Target, a thioredoxin-dependent peroxiredoxin from Ignavibacteria: MKIGTHVENFQLKDQFNNKFDLYENLDHDVLLVFYPKDNSPVCTKQLVDYSLNQKELGKFGIRIVGVNIEPVDSHSSFCENNKIDFPVLSDPEKNVSKYFEAINLLGNNKRKLVLVGKDKTIKFERLTLPMFFVDTRQLLDDLRKTQLI

Starting design, a 67-residue minibinder: GLENLDFNLTDEEQKKLYEEYDEEIEEFELYLHSEDYGLTEEEYELMKEDPGYYFRLFYEWLKRRRQ

Predicted structure:
Amino acid sequence: MKIGTHVENFQLKDQFNNKFDLYENLDHDVLLVFYPKDNSPVCTKQLVDYSLNQKELGKFGIRIVGVNIEPVDSHSSFCENNKIDFPVLSDPEKNVSKYFEAINLLGNNKRKLVLVGKDKTIKFERLTLPMFFVDTRQLLDDLRKTQLI
Amino acid sequence: GLENLDFNLTDEEQKKLYEEYDEEIEEFELYLHSEDYGLTEEEYELMKEDPGYYFRLFYEWLKRRRQ
Repeated sequence: MKIGTHVENFQLKDQFNNKFDLYENLDHDVLLVFYPKDNSPVCTKQLVDYSLNQKELGKFGIRIVGVNIEPVDSHSSFCENNKIDFPVLSDPEKNVSKYFEAINLLGNNKRKLVLVGKDKTIKFERLTLPMFFVDTRQLLDDLRKTQLI
Repeated sequence: GLENLDFNLTDEEQKKLYEEYDEEIEEFELYLHSEDYGLTEEEYELMKEDPGYYFRLFYEWLKRRRQ
């Protein structure tokens, strides 16, 4: 999606089966973390890294939210077992993932970061191959280089 | 061929790979973690340090499956 594109609202269930509404959470910038699969080694490394560093991202007004197509009960187990304490959203109908262009031809999520600003626009996006992820250090460097922080 | 590309994983290079090899990229990740290959933590760290290592493995795997 192009930087500056207006983002439409969406509602999904988090790992506690509570409703997450994007616009209600844009009192901060929201980093949407699309990832392929719960419990894969690479996805686990990524989300644990973000969880350990979310206070640092919070200093720049950024909240982390995970998204993939798996059901709430998968996310519940994944987050509990790995102490992931930011919302992880279930998108089983794939509408949100398709909107953000984060679905592959097999119908599974790509690994993609999308930063949605408080003004409801796309500020940043990053697509990686499934075997690689942008850790928090690299993310902060990328955000500094683009003057978003 | 692909094995001769300069292997810097820029955003544009990753986007191009998804355009050409959308399904194969996921299938290769599953292969690497399968018993048929058994990717080790040490190899994973090497791939992170040298994306060219990843691409050489991917290209060879792709040739075998598509021929």

The site ran along two stretches of the target: a loop bearing Asn104, Leu105, Leu106, Asn108 and Lys110, and a strand (Glu125 to Leu127) leading into a largely hydrophobic loop (Thr128 to Phe132), with Val42 on a nearby helix. The binder's first helix spanned both stretches, while its second and third helices met the hydrophobic loop. All structures, and the effect of each substitution on binding, were computed rather than measured.

The first variant was p.His33Phe, in helix 1 of the binder, where the histidine lay against target Pro41 and Met131. Predicted binding was reduced, and the starting design was retained. The phenylalanine reached only Met131, and binder Leu9 and Gln14 lost their packing on target Phe132 and Leu129, respectively. A larger aromatic ring may have shifted the fit.

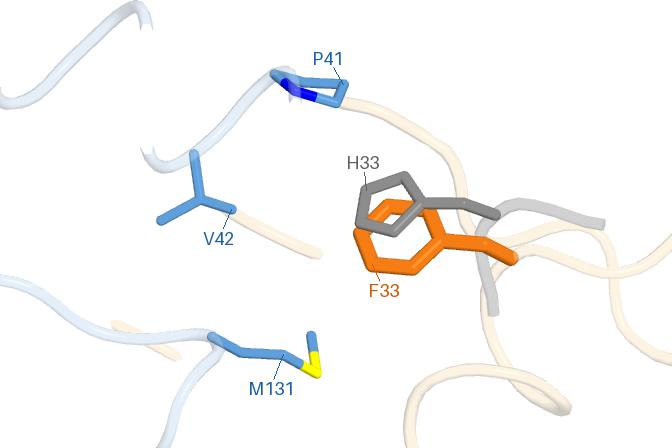
Binder p.His33Phe beside target Pro41, Val42 and Met131, with the old side chain gray, the new one orange and target residues blue. The close-ups each come from a single predicted structure, whose polar contacts are dashed; only those that persist from model to model count as bonds in the text.

In p.Ile25Phe, the residue replaced sat midway along helix 1, against target Leu129 and Pro130. The predicted effect was strongly negative, and no reliable bound arrangement emerged. Both side chains are hydrophobic, so the likely problem was shape: a rigid ring may not fit where the compact isoleucine did.

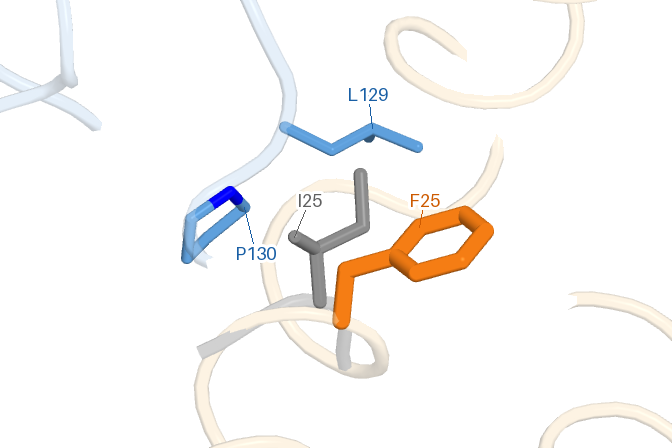
Binder p.Ile25Phe with target Leu129 and Pro130.

Variant p.Glu23Gln/p.Tyr44Leu altered two helices. Binder Glu23 had rested on target Leu105 and Leu106, and Tyr44, in helix 2, on target Val42, Lys45 and Met131. The pair was predicted to weaken binding greatly, and the binder could not be placed with confidence. Losing the broad tyrosine ring was a plausible cause, but the two effects could not be separated.

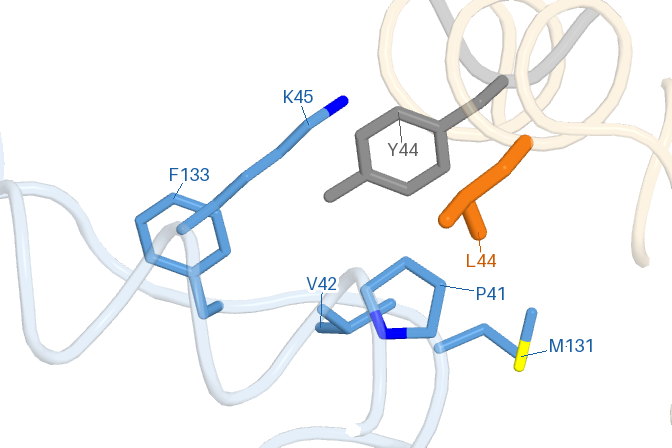
Binder p.Tyr44Leu with target Pro41, Val42, Lys45, Met131 and Phe133.

Next came p.Asp22Pro/p.Leu30Lys, both in helix 1. Binder Asp22 lay against target Asn104 and Leu105, hydrogen-bonded to the Leu105 backbone and formed a salt bridge with Lys110; Leu30 had no consistent target contact. Predicted binding was sharply reduced, with no dependable model of the complex. Proline can make neither of those polar interactions and tends to break helices, making it the likelier cause, though it was not tested alone.

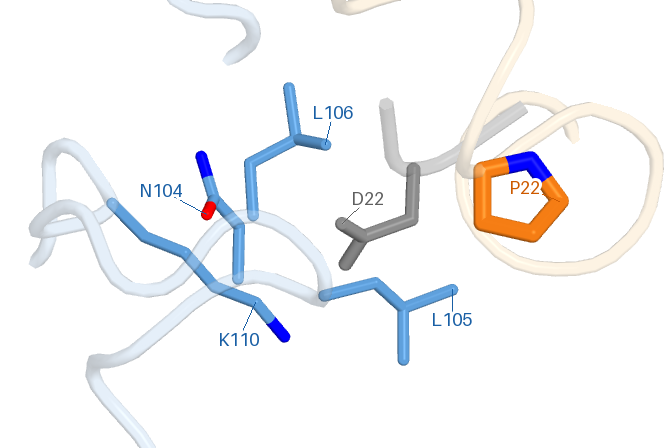
Binder p.Asp22Pro with target Asn104, Leu105, Leu106 and Lys110.

Variant p.Asp22Pro/p.Phe55Ile combined the same proline with a substitution in helix 3, where binder Phe55 touched target Leu129. It was predicted to be very harmful, and the binder's position was again uncertain. The shared proline could have explained both results, so little was learned about position 55.

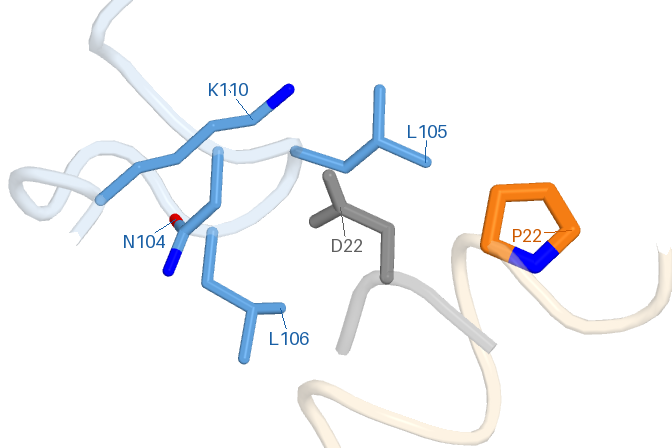
Binder p.Asp22Pro shown against target Asn104, Leu105, Leu106 and Lys110.

Substitution p.Gln14Met lay early in helix 1, where the glutamine touched target Thr128 and Leu129 and hydrogen-bonded to the Leu129 backbone. Predicted binding was improved, and this became the best design so far. Methionine gave up the hydrogen bond but covered Leu127 as well as Thr128 and Leu129; a flexible, nonpolar chain probably suited the flanking leucines.

Other contacts shifted too. Binder Lys15 gained a salt bridge with target Glu125, and binder Tyr44 and Lys48 reached target Phe132. Binder Leu9 left Phe132, while Leu17 and Tyr18 left target Leu129.

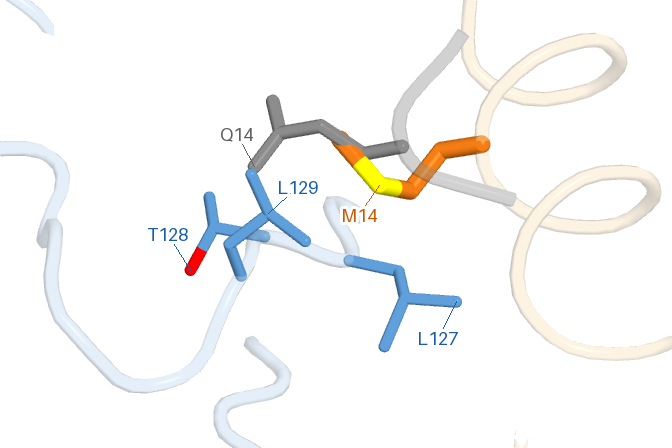
Binder p.Gln14Met with target Leu127, Thr128 and Leu129.

With Met14 carried forward, p.Asp22Lys replaced the binder aspartate that engaged the target's Leu105 backbone and Lys110. This was predicted to weaken binding severely, and no credible bound structure was obtained. Reversing the charge presumably turned attraction to Lys110 into repulsion, and lysine could not accept the backbone hydrogen bond.

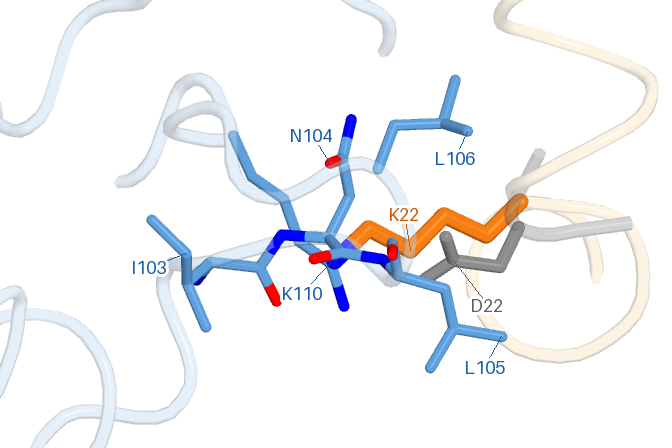
Binder p.Asp22Lys, laid onto the earlier design's pose, with target Ile103, Asn104, Leu105, Leu106 and Lys110.

In helix 2, p.Lys48Arg exchanged a binder lysine that leaned on target Phe132. Predicted binding was essentially unchanged, so the lysine stayed. Arginine touched both Phe132 and Phe133, and binder Tyr18 regained target Leu129, but binder Tyr44 lost Phe132. Either long, positively charged side chain seemed able to lie against the aromatic ring.

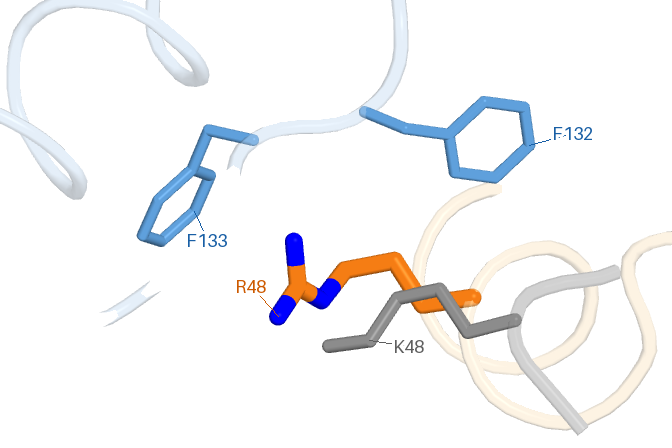
Binder p.Lys48Arg with target Phe132 and Phe133.

Substitution p.Phe7His fell in the binder's N-terminal loop, where the phenylalanine touched target Phe132 in the best design so far. The predicted effect was positive, and His7 was kept alongside Met14. The histidine made no lasting contact with the target, so the contacts did not explain the gain. A more polar residue may simply have suited this loop.

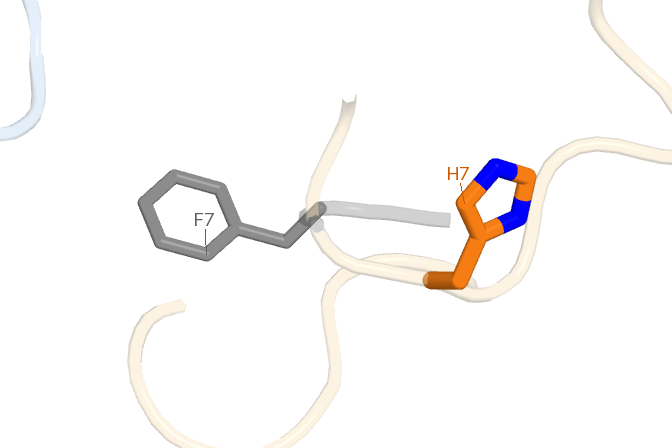
Binder p.Phe7His, with the old binder laid onto the new pose and no target residue close enough to be drawn.

Variant p.Met14Phe/p.Tyr54Lys changed the binder methionine covering target Leu127 to Leu129, and a helix 3 tyrosine that met target Leu129, Met131 and Phe132. Predicted binding was greatly reduced, and no trustworthy placement was found. Phenylalanine may have been too rigid for position 14, or lysine may have brought a charge into a hydrophobic cluster; either could have sufficed.

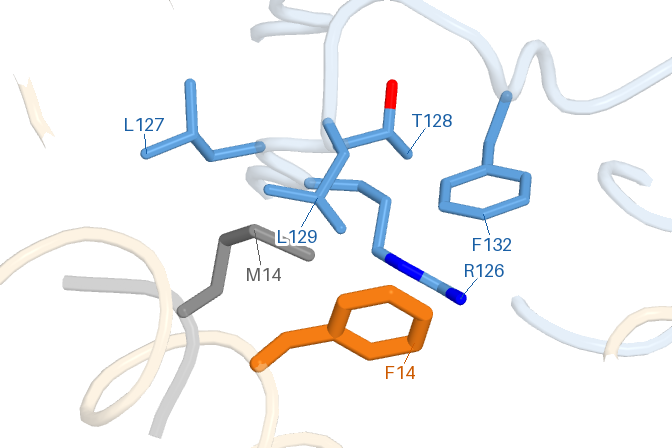
Binder p.Met14Phe with target Arg126, Leu127, Thr128, Leu129 and Phe132.

In p.Leu30Glu/p.Leu46Lys, the binder leucines replaced were in helices 1 and 2, and neither touched the target consistently. The pair was predicted to be helpful and joined His7 and Met14 in the best design so far. Neither new residue formed a steady target contact. Charged, helix-compatible side chains may have suited the binder's surface better than leucines, but the contacts offered no explanation, and neither substitution could be credited alone.

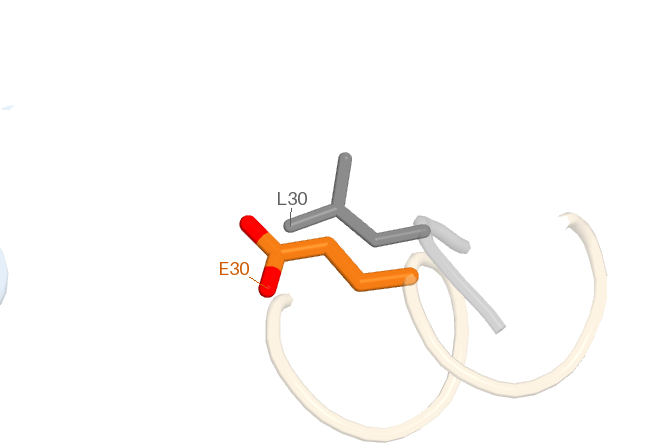
Binder p.Leu30Glu, with no target residue near enough to be drawn.

Variant p.Asp22Gln/p.Glu23Leu removed neighbouring acids from binder helix 1: Asp22, the partner of target Lys110, and Glu23, which rested on target Leu105 and Leu106. The predicted effect was strongly negative. Gln22 kept its packing and the hydrogen bond to the Leu105 backbone, and Leu23 still met both leucines. However, the salt bridge was gone, as was the hydrogen bond from binder Glu26 to target Asn108. The lost charge probably mattered, although the share of each substitution was unknown.

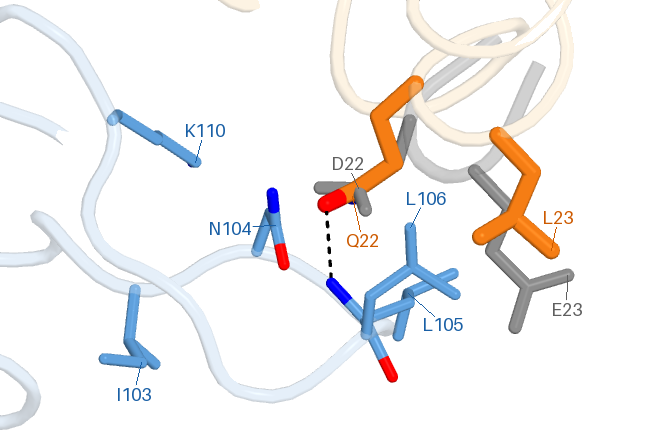
Binder p.Asp22Gln/p.Glu23Leu with target Ile103, Asn104, Leu105, Leu106 and Lys110.

Substitution p.Met47Trp was made in helix 2, where the binder methionine touched target Phe132. It was predicted to weaken binding and was dropped. Tryptophan reached Met131 as well as Phe132, binder Leu17 regained target Leu129, and binder Glu45 formed a salt bridge with target Lys45. Against that, binder Tyr44 and Lys48 lost Phe132, and Glu29 lost a hydrogen bond to the target's Met131 backbone. The bulky ring appeared to gain contact at its neighbours' expense.

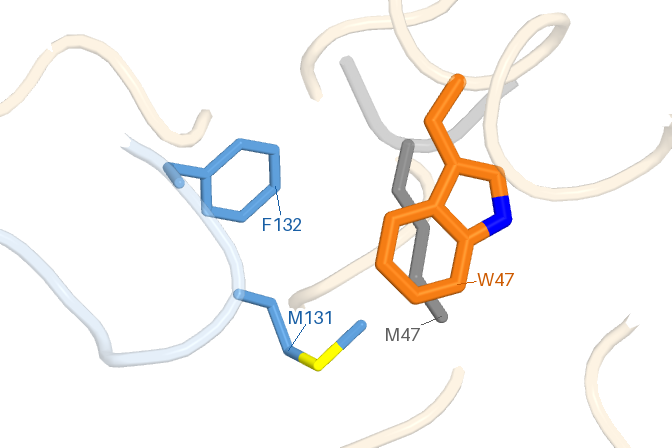
Binder p.Met47Trp with target Met131 and Phe132.

Variant p.Lys15Ile/p.Asp22Glu replaced a helix 1 lysine that by then only grazed target Leu127, and lengthened the acid facing target Lys110. Predicted binding fell steeply. Glu22 preserved the aspartate's interactions, including the salt bridge, and Ile15 settled on target Leu127 and Thr128. Binder Tyr18 gained target Leu129 and Pro130, and Tyr44 gained Val42, but binder Met14 lost its hold on target Leu127 to Leu129. Either the isoleucine or the longer acid may have displaced that end of the helix; keeping the salt bridge was not enough.

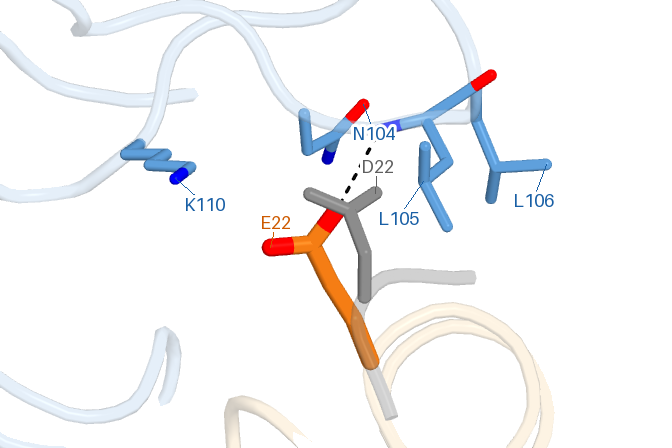
Binder p.Asp22Glu with target Asn104, Leu105, Leu106 and Lys110.

Substitution p.His33Leu revisited a binder histidine that now touched only target Met131. It was predicted to be harmless but brought no gain, and His33 remained. Leucine made no persistent target contact, suggesting that this contact contributed little. The earlier predicted loss with phenylalanine, on a different background, therefore more likely reflected its bulk than the absence of histidine.

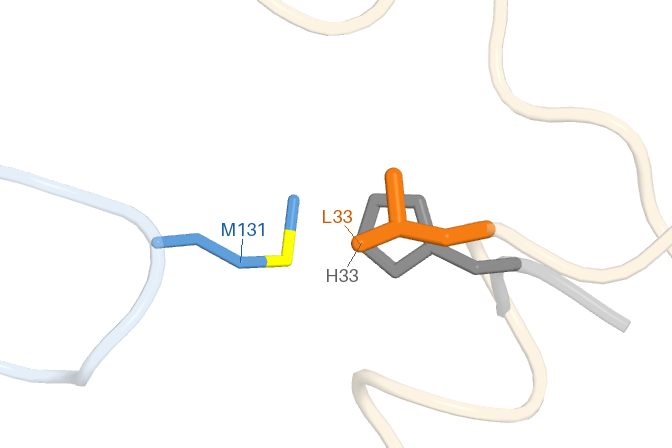
Binder p.His33Leu with target Met131.

In p.Asp22Tyr, an aromatic ring replaced the binder aspartate at the target's Leu105 backbone and Lys110. This was predicted to be very harmful. Tyrosine lay on Leu105 and Leu106 but made neither the hydrogen bond nor the salt bridge. Binder Glu23 also lost Leu105, and Asp11 lost its salt bridge with target Arg126. Hydrophobic contact apparently could not substitute for a short acid here.

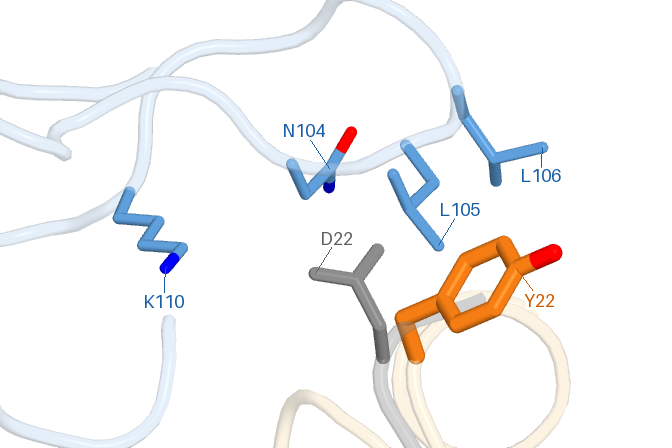
Binder p.Asp22Tyr with target Asn104, Leu105, Leu106 and Lys110.

Variant p.Tyr44Ala/p.Lys48His changed two residues of binder helix 2. Both touched target Phe132, and Tyr44 also lay on Met131 and hydrogen-bonded to its backbone. Predicted binding was reduced. His48 still reached Phe132, but Ala44 scarcely brushed Met131, while binder Leu32 and Met47 lost Met131 and Phe132, respectively. Removing the tyrosine probably loosened this cluster, though the histidine may have contributed.

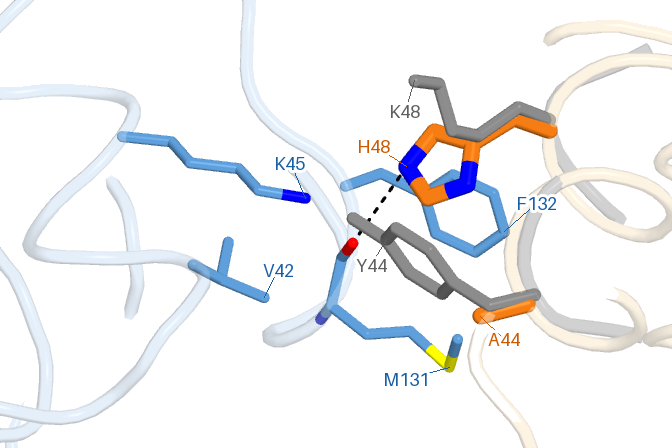
Binder p.Tyr44Ala/p.Lys48His with target Val42, Lys45, Met131 and Phe132.

Substitution p.Glu29Ser shortened a helix 1 residue that lay against target Pro130 and Met131 and hydrogen-bonded to the Met131 backbone. The predicted effect was about neutral, and Glu29 was retained. Serine touched both residues without the hydrogen bond, while binder Tyr18 gained packing on target Thr128, and Tyr44 on Val42. The bond seemed dispensable, or was offset by these adjustments.

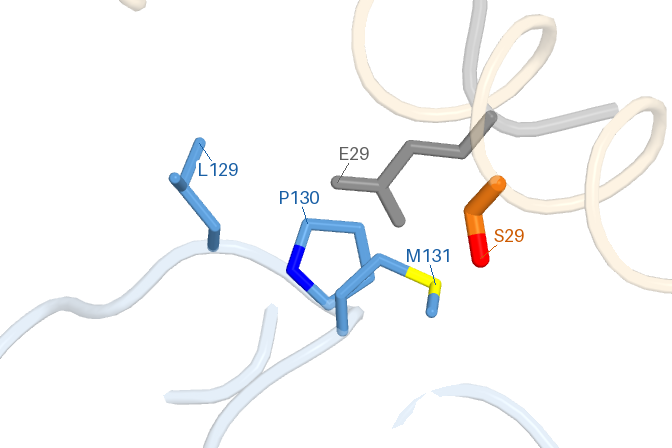
Binder p.Glu29Ser with target Leu129, Pro130 and Met131.

The best design overall carried p.Phe7His/p.Gln14Met/p.Leu30Glu/p.Leu46Lys. Its predicted binding was greatly improved over the start, and its interface was modelled with confidence.

Final design: GLENLDHNLTDEEMKKLYEEYDEEIEEFEEYLHSEDYGLTEEEYEKMKEDPGYYFRLFYEWLKRRRQ

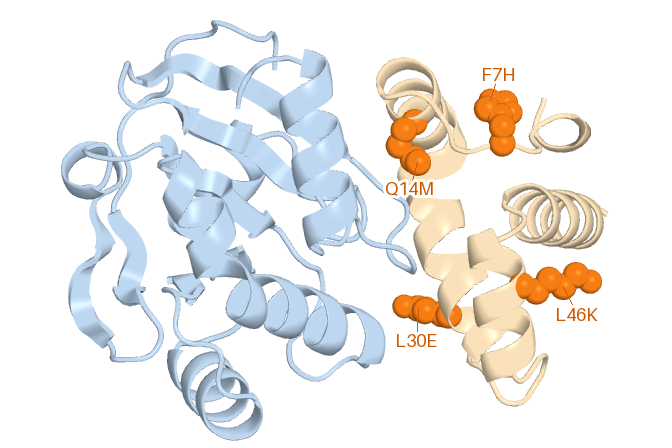
The whole final complex, with the target pale blue, the binder pale orange and the side chains that differ from the start as orange spheres.

Taken together, the predictions favored a binder with a polar anchor beside a closely fitted hydrophobic patch. The anchor was binder Asp22, a short acid engaging target Lys110 and the Leu105 backbone. Lysine or tyrosine there was predicted to be very harmful, as was every double substitution that replaced it. Binder Glu23 and Glu26 met the same target loop, while Asp11 paired with target Arg126 and Tyr18 hydrogen-bonded to the Thr128 backbone, although none of these was tested alone.

Along target Leu127 to Phe132, the predictions favored a flexible, nonpolar methionine at binder position 14, a compact isoleucine at 25 and methionine over tryptophan at 47. Binder Tyr44, Tyr54 and Phe55 supplied aromatic cover and appeared worth keeping, though they were only changed in pairs with other residues. Positions 29, 33 and 48 tolerated serine, leucine and arginine, respectively, and polar or charged residues were favored at 7 and, jointly, at 30 and 46, away from the final interface. The changes to avoid were loss of the anchoring acid, proline within helix 1, and bulky rings at 25, 33 or 47, even where a ring added contact.